Substitutions in a minibinder designed against a bacterial HigA-family antidote protein

Target sequence: MTTQMFDPPHPGEIIKELCLDPLGLSVTEAAEALGVSRKTLSSILNGRAGISPEMAIRLSKAFDTTPESWMNQQAQYDLWQAQQVAGSIKVKRLYAA

Starting binder sequence: MYYVRMIALKNGEFVQLASAEAPSLEEALEILEEAYKETLGEENPRYLIKIFTKDGEVKSAKEYLEILKKRYGR

Here is the predicted structure of the unmutated complex.
Amino acid sequence: MTTQMFDPPHPGEIIKELCLDPLGLSVTEAAEALGVSRKTLSSILNGRAGISPEMAIRLSKAFDTTPESWMNQQAQYDLWQAQQVAGSIKVKRLYAA
Amino acid sequence: MYYVRMIALKNGEFVQLASAEAPSLEEALEILEEAYKETLGEENPRYLIKIFTKDGEVKSAKEYLEILKKRYGR
């Protein structure tokens, strides 16, 4: 993931489309397998919460992925969201080059 | 303007197979088909596919995916 992704999906969308739907898993079934409450997983799936490092580890174990890939996806999403309003972020330049 | 996105899961990593713009739906669908062809060497590929505009997601992308699956024998 060396190229910045345009409008990256929230990690919850990736969980749903790449992990849950292909296996036919309900939110309840997935939450049970991940060892979290259904409310916790649902908050991530609907974009209200991000993926913590602990959740990244749980997802990596459940779906044969790396924790780093989940954390990187979260970071790309957060950075993209912040960049959409970057023009309103006022910062004094401290270095010329 | 139509935006095409395809993300695949390869070897535990998320790989961007398509991230492009197209001026028409027809061109967006062509980009999607080219990206889909990159999955043909995998027995059970996992991916996220979207086409969207400034007004939201274009639902026909998933319908077109089903056509591609038939076209390429899946």
């Amino acid at each position: 993931m060396t190229t910045q992704m345009f409008d990256p999906p929230h990690p919850g969308e990736i969980i749903k489309e790449l992990c849950l739907d292909p296996l036919g898993l309900s939110v309840t079934e997935a939450a049970e397998a991940l060892g979290v409450s259904r409310k916790t997983l649902s908050s991530i799936l609907n974009g209200r919460a991000g993926i913590s490092p602990e959740m990244a580890i749980r997802l990596s174990k459940a779906f044969d992925t790396t924790p780093e890939s989940w954390m990187n996806q979260q970071a790309q999403y957060d950075l993209w969201q912040a960049q959409q309003v970057a023009g309103s972020i006022k910062v004094k330049r401290l270095y010329a080059a | 303007m139509y935006y095409v996105r395809m993300i695949a899961l390869k070897n535990g990593e998320f790989v961007q197979l398509a991230s492009a713009e197209a001026p028409s739906l027809e061109e967006a669908l062509e980009i999607l088909e080219e990206a889909y062809k990159e999955t043909l060497g995998e027995e059970n590929p996992r991916y996220l596919i979207k086409i969207f505009t400034k007004d939201g997601e274009v639902k026909s992308a998933k319908e077109y995916l089903e056509i591609l699956k038939k076209r390429y024998g899946r």

The site on the target, a HigA-family addiction module antidote protein, comprised the N-terminal loop from T3 to P9, the loop from D64 to T66, and the helical residues E13, I14, E17, L18, F63, S69, W70 and Q73. The 74-residue binder faced it mainly with three β-strands. Each trial was built on, and compared with, the best design so far, called the incumbent. All structures and binding outcomes here are computed predictions, with no experimental measurements behind them.

1. F14M replaced a ring on the binder's second strand that packed against target I14, L18, S69 and W70. The calculation showed no real preference, and the starting design remained the incumbent. Methionine lost L18, kept the other neighbors and made a backbone hydrogen bond to target S69, while binder G12 lost its own bond to that serine. A flexible nonpolar chain could apparently stand in for the ring.

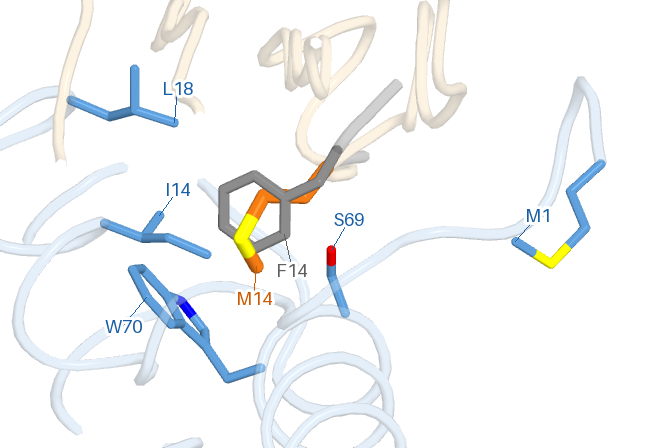
F14M beside target I14, L18, S69 and W70, with the old side chain in gray, the new one in orange and target residues in blue. Here and below, any dashes link polar atoms that lie close in one sampled model; the text goes by what most predictions agree on, which may be fewer bonds.

2. F14L+S19N+K54P changed that same ring, a second-strand serine that grazed target F6, and a loop lysine with no steady target contact. The combination was predicted to strengthen binding and became the incumbent. Binder L14 packed against target I14, S69 and W70 and made a backbone hydrogen bond to S69, while P54 stayed clear of the target. Binder N19 hydrogen-bonded to the backbone of target Q4 and packed against M5. This new hold on the N-terminal loop was a plausible source of the gain, although the trial did not separate the substitutions.

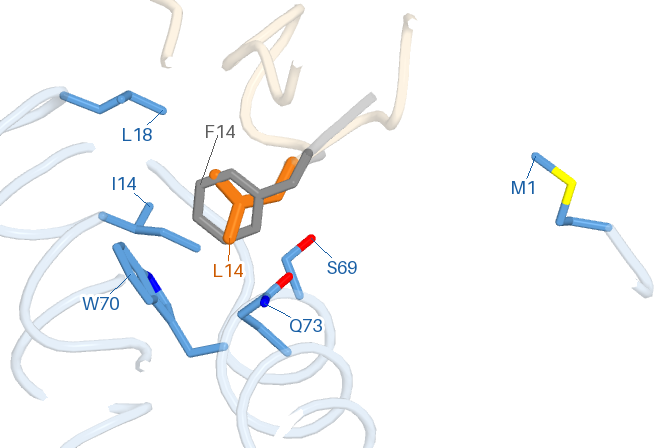
F14L beside target I14, L18, S69, W70 and Q73.

3. G12A added a methyl group to a binder loop residue whose backbone was hydrogen-bonded to that of target T66. Predicted binding was essentially unchanged, so the glycine stayed. Alanine preserved the bond and gained no contact, as might be expected of an interaction that needs no side chain.

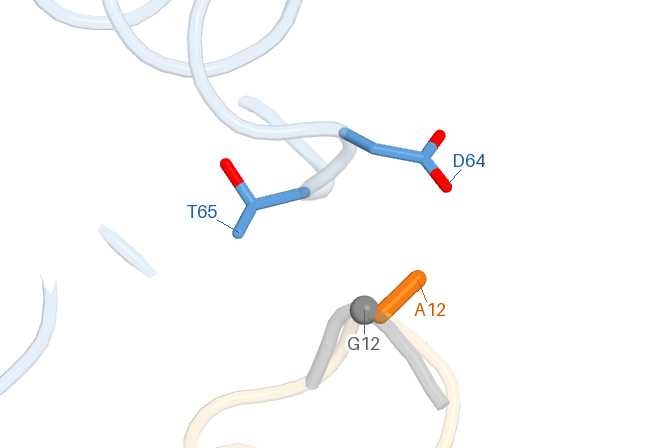
G12A near target D64 and T65.

4. L14T altered the leucine that packed against target I14, S69 and W70 and made a backbone hydrogen bond to S69. It was disfavored by the calculation and was dropped. The complex could not be modelled with confidence, so the new contacts were unknown. Threonine is shorter and more polar than leucine, and may have covered this largely nonpolar patch poorly.

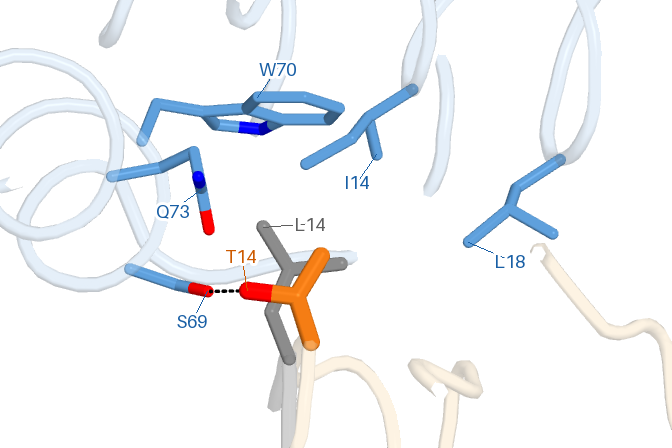
L14T with target I14, L18, S69, W70 and Q73.

5. L48M changed a third-strand leucine lying against target P9, E13 and E17. The substitution was predicted to boost binding and was carried forward. Methionine kept those neighbors and also reached target I14 and L18, although binder K50 lost its salt bridge to target E13. The longer, unbranched chain probably fitted better into the nonpolar surface beside the glutamates.

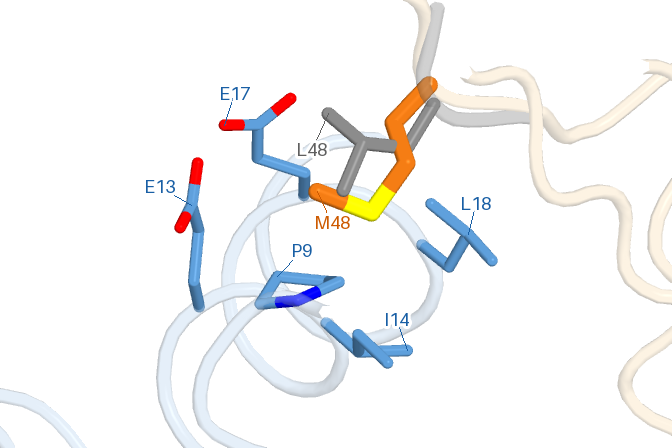
L48M among target P9, E13, I14, E17 and L18.

6. Y3H exchanged a first-strand tyrosine that packed against target F6. The calculation favored the histidine, which joined the incumbent. Its smaller ring still lay against F6. Elsewhere, binder K50 regained its salt bridge to target E13, and binder Q16 lost a hydrogen bond to target Q76. The contacts at position 3 itself did not explain the gain.

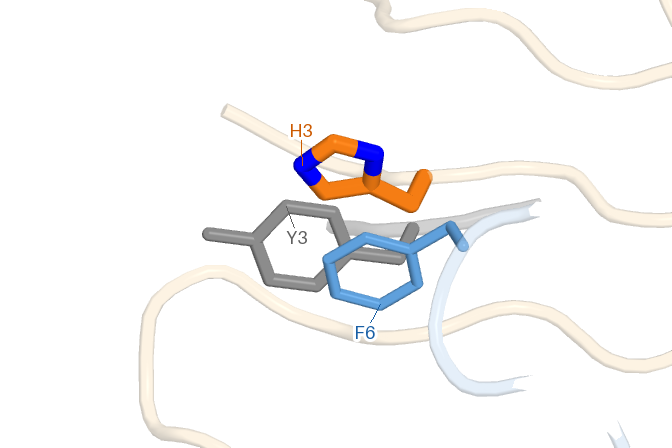
Y3H next to target F6.

7. Q16R replaced a second-strand glutamine that hydrogen-bonded to the backbone of target T3 and packed against M5. It made no appreciable difference to predicted binding and was not retained. Arginine kept both interactions and added a hydrogen bond to target Q76. That bond may have been worth little, since tethering a long, flexible side chain has a cost of its own.

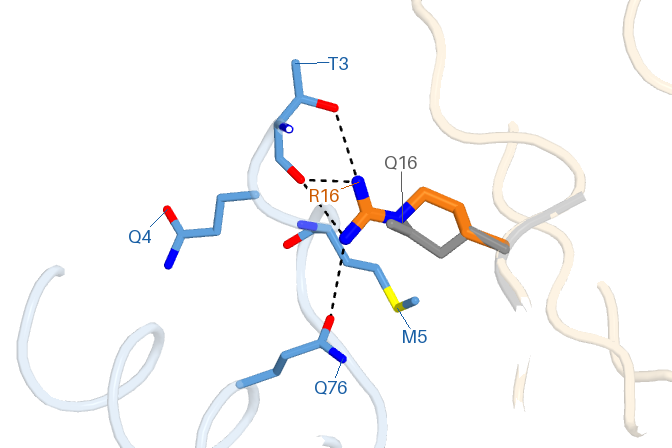
Q16R with target T3, Q4, M5 and Q76.

8. N19A removed the amide of a residue that hydrogen-bonded to the backbone of target Q4 and F6 and packed against M5. This was predicted to weaken binding sharply, and the asparagine was kept. Alanine only brushed F6. Binder R5 also lost contact with target M5, and binder F52 with target F6 and D7. An amide can both donate and accept hydrogen bonds, and here it seemed to hold the target's N-terminal loop in place for other binder residues as well.

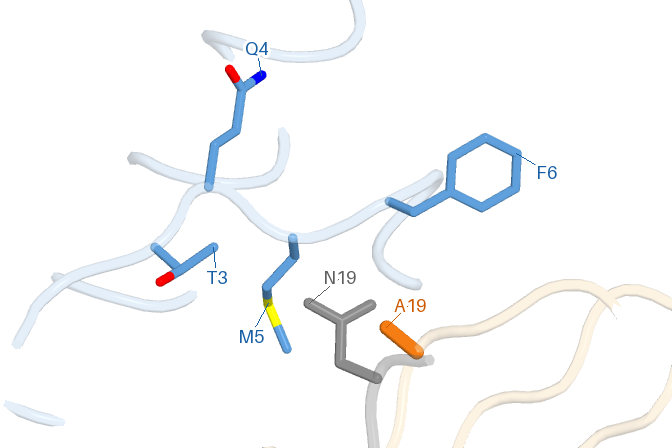
N19A alongside target T3, Q4, M5 and F6.

9. L14F+Q16T+K50R restored the ring at binder position 14, where leucine touched target I14, S69, W70 and Q73. It also replaced the glutamine contacting target T3 and M5, and the lysine paired with target E13. Together these substitutions were favored by the calculation, giving a new incumbent. Binder F14 extended the packing to target L18 but lacked the backbone bond to S69, T16 only grazed target M5, and R50 formed a salt bridge with target E17. Fuller coverage by the ring or the new charge pairing could have helped, but neither was isolated. The bond to target T3 appeared dispensable.

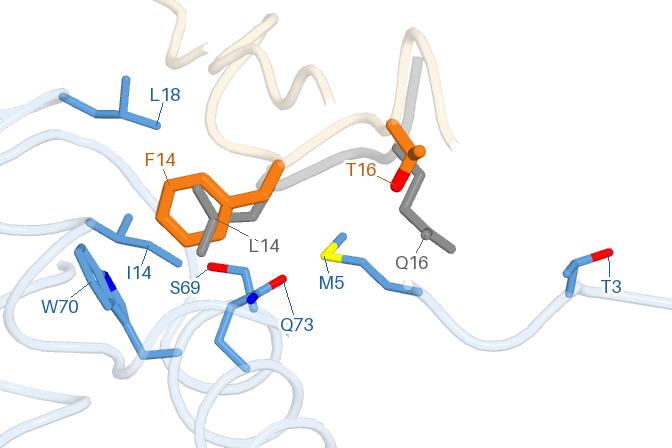
L14F and Q16T with target T3, M5, I14, L18, S69, W70 and Q73.

10. N19M put a nonpolar chain in place of the asparagine that packed against target M5 and bonded to the backbone of Q4 and F6. Binding was predicted to diminish greatly, and the incumbent stood. Methionine packed against target T3, Q4 and M5, but the hydrogen bonds from this position were gone. Taken with N19A, this suggested that the loop needed a polar partner for its backbone, which extra packing could not replace.

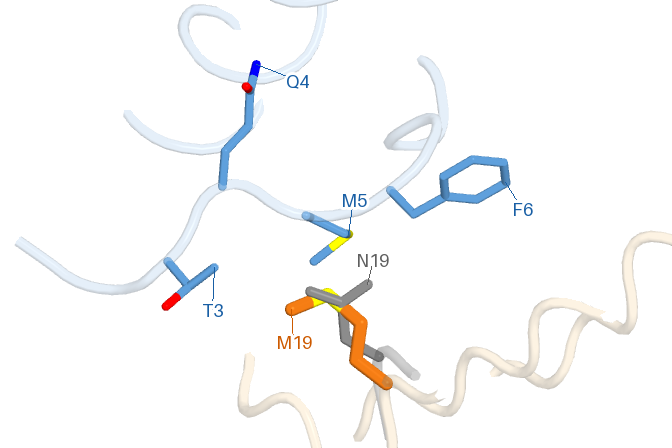
N19M alongside target T3, Q4, M5 and F6.

11. F14H swapped the ring lying against target I14, L18, S69, W70 and Q73 for a smaller, polar one. The calculation strongly disfavored it, so phenylalanine remained. Histidine hydrogen-bonded to target S69 through both backbone and side chain, and still touched I14 and W70, but no longer L18 or Q73. Methionine had also missed L18 without penalty, so the likelier problem was polarity against a nonpolar surface, in keeping with the threonine result.

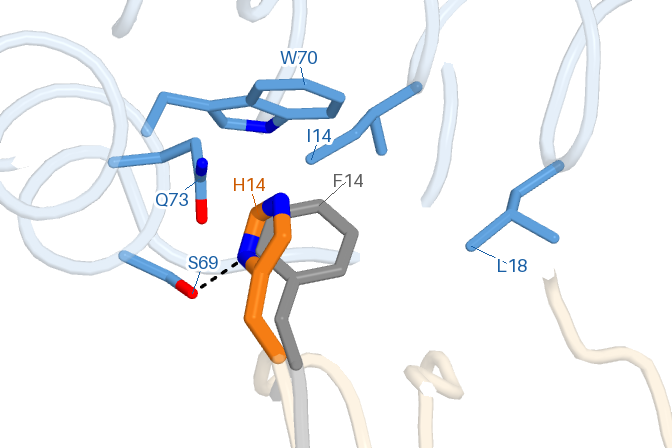
F14H with target I14, L18, S69, W70 and Q73.

12. L32I+I49A+F52I changed a first-helix leucine and a third-strand isoleucine, neither in steady contact with the target, and a third-strand phenylalanine that packed against target F6 and D7. The set was predicted to weaken binding and was discarded. Binder I52 kept F6 but lost D7, and positions 32 and 49 still made no lasting contact. Reduced coverage of the loop or looser packing within the binder after I49A might have been responsible.

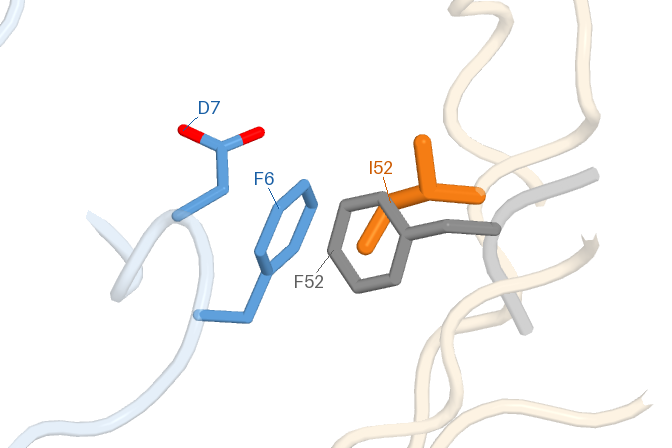
F52I beside target F6 and D7.

13. E13K+R50A+F52W altered the binder's own E13, which hydrogen-bonded to target T66, its R50, which paired with target E17, and its F52, which lay against target F6 and D7. A large drop in binding was predicted, and none of these was kept. Binder K13 only skimmed target T66 and S69, A50 had no steady contact, and W52 touched the same residues as phenylalanine. Losing a positive charge opposite the target's glutamates was a plausible cause, but the charge reversal and the bulkier ring could also have contributed.

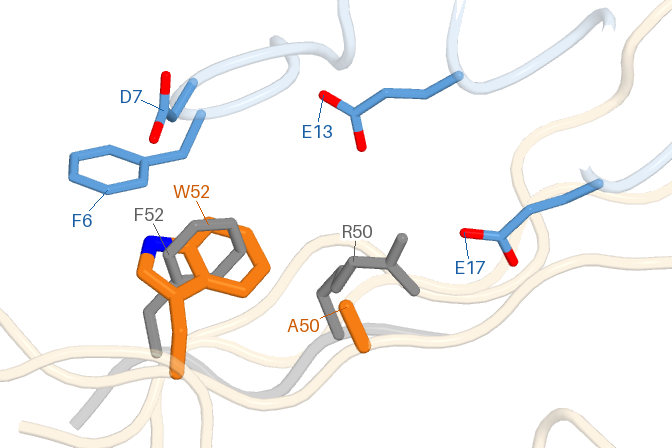
F52W and R50A with target F6, D7, E13 and E17.

14. L9V shortened a first-strand side chain that packed against target T65. Valine was predicted to strengthen binding and entered the incumbent. It made only glancing contact with target L18 and T65, but its surroundings shifted. Binder R46 left target P22 and hydrogen-bonded to the backbone of F63 and D64. Binder F14 gained a backbone bond to target S69 while losing L18, and binder E13 lost its bond to target T66. The benefit was probably indirect, with the smaller residue letting this edge of the binder settle differently.

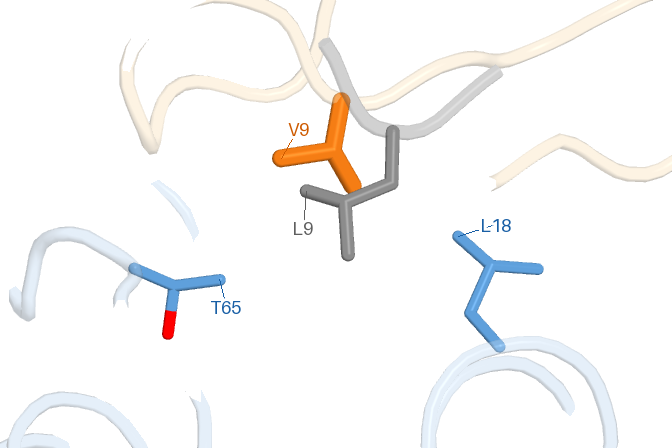
L9V near target L18 and T65.

15. R5N+E38M+F52I replaced a first-strand arginine that packed against target M5 and P9 and bonded to the D7 backbone, a helix glutamate with no steady target contact, and the ring against target F6 and D7. The calculation disfavored the combination, leaving the incumbent unchanged. Binder N5 kept target M5 and bonded to the F6 backbone but lost P9. Binder I52 still touched target F6 and D7, and M38 made no lasting contact. Binder R50 abandoned target E13 and E17, both of which it had been bridging, for D7. The shorter residue at position 5 may have prompted this costly-looking exchange, though its effect was not isolated.

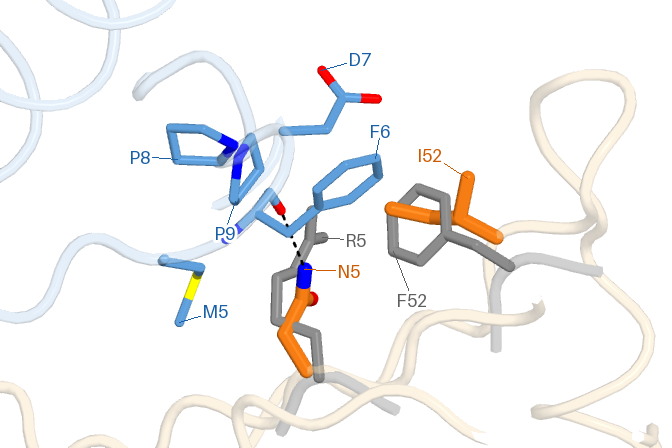
R5N and F52I along target M5, F6, D7, P8 and P9.

16. F14L+Y47W+M48Q changed the ring against target I14, S69, W70 and Q73, a third-strand tyrosine that brushed target L18, and the methionine covering target P9, E13, I14, E17 and L18. These substitutions were predicted to diminish binding substantially and were not adopted. Binder L14 lost target Q73, and W47 still only brushed L18. Binder Q48 hydrogen-bonded to target E13 and E17 but lost P9 and L18. Leucine at position 14 had served in earlier incumbents, so a polar amide on methionine's nonpolar patch was the leading suspect, although M48Q was never tried alone.

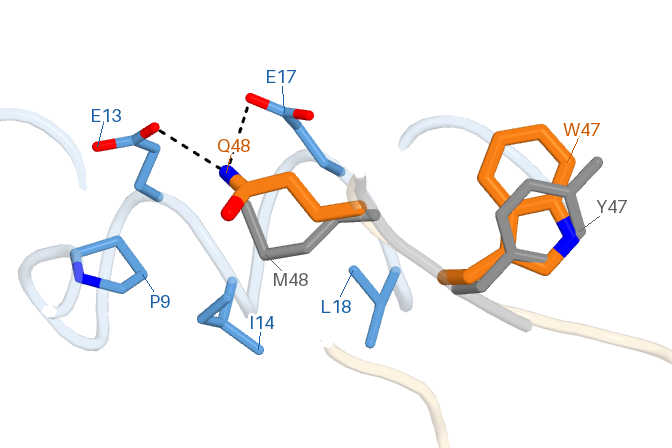
M48Q and Y47W with target P9, E13, I14, E17 and L18.

17. R46D reversed the charge of the third-strand residue that hydrogen-bonded to the backbone of target F63 and D64. It was disfavored by the calculation, and the arginine stayed. Aspartate lost those bonds and packed against target P22, while binder F14 lost its backbone bond to target S69. A short carboxylate cannot donate hydrogen bonds to backbone carbonyls as arginine can, and it may also have been repelled by target D64.

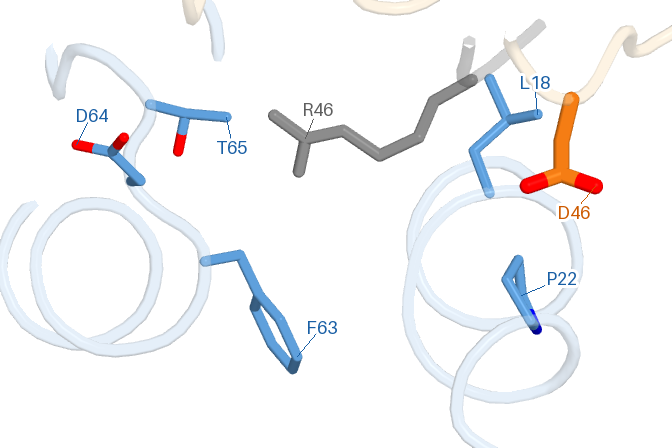
R46D with target L18, P22, F63, D64 and T65.

The best design was the incumbent from trial 14, which carried Y3H+L9V+Q16T+S19N+L48M+K50R+K54P, with position 14 back at phenylalanine. Its interface was modelled with confidence, and it was predicted to bind far more strongly than the starting design.

Final binder sequence: MYHVRMIAVKNGEFVTLANAEAPSLEEALEILEEAYKETLGEENPRYMIRIFTPDGEVKSAKEYLEILKKRYGR

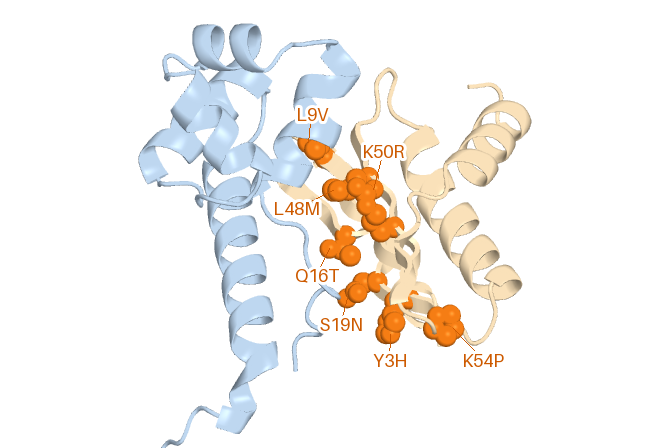
The whole final complex, with the target in pale blue, the binder in pale orange and side chains that differ from the start as orange spheres.

Overall, the predictions favored nonpolar cover for the target's helices and hydrogen-bonding partners for the backbone in and beside its loops. Binder position 14 called for a sizeable hydrophobic residue, such as phenylalanine, methionine or leucine, against target I14 and W70, and position 48 favored methionine across target P9, I14 and L18. Asparagine was preferred at binder position 19 for the backbone of target Q4 and F6, and arginine at 46 for that of F63 and D64. Histidine at 3 and valine at 9 were also favored, for less evident reasons, and position 12 bonded to target T66 as either glycine or alanine.

Support was less direct for binder R5 and F52 along the N-terminal loop and for R50 opposite target E13 and E17, since these positions were changed only in combination. Binder I7, against target M5 and P9, was never varied. The predictions argued against polar residues at binder position 14 and probably 48, nonpolar residues at 19, and an acidic residue at 46. Added hydrogen bonds did not appear to compensate for polar groups placed on the target's nonpolar patches.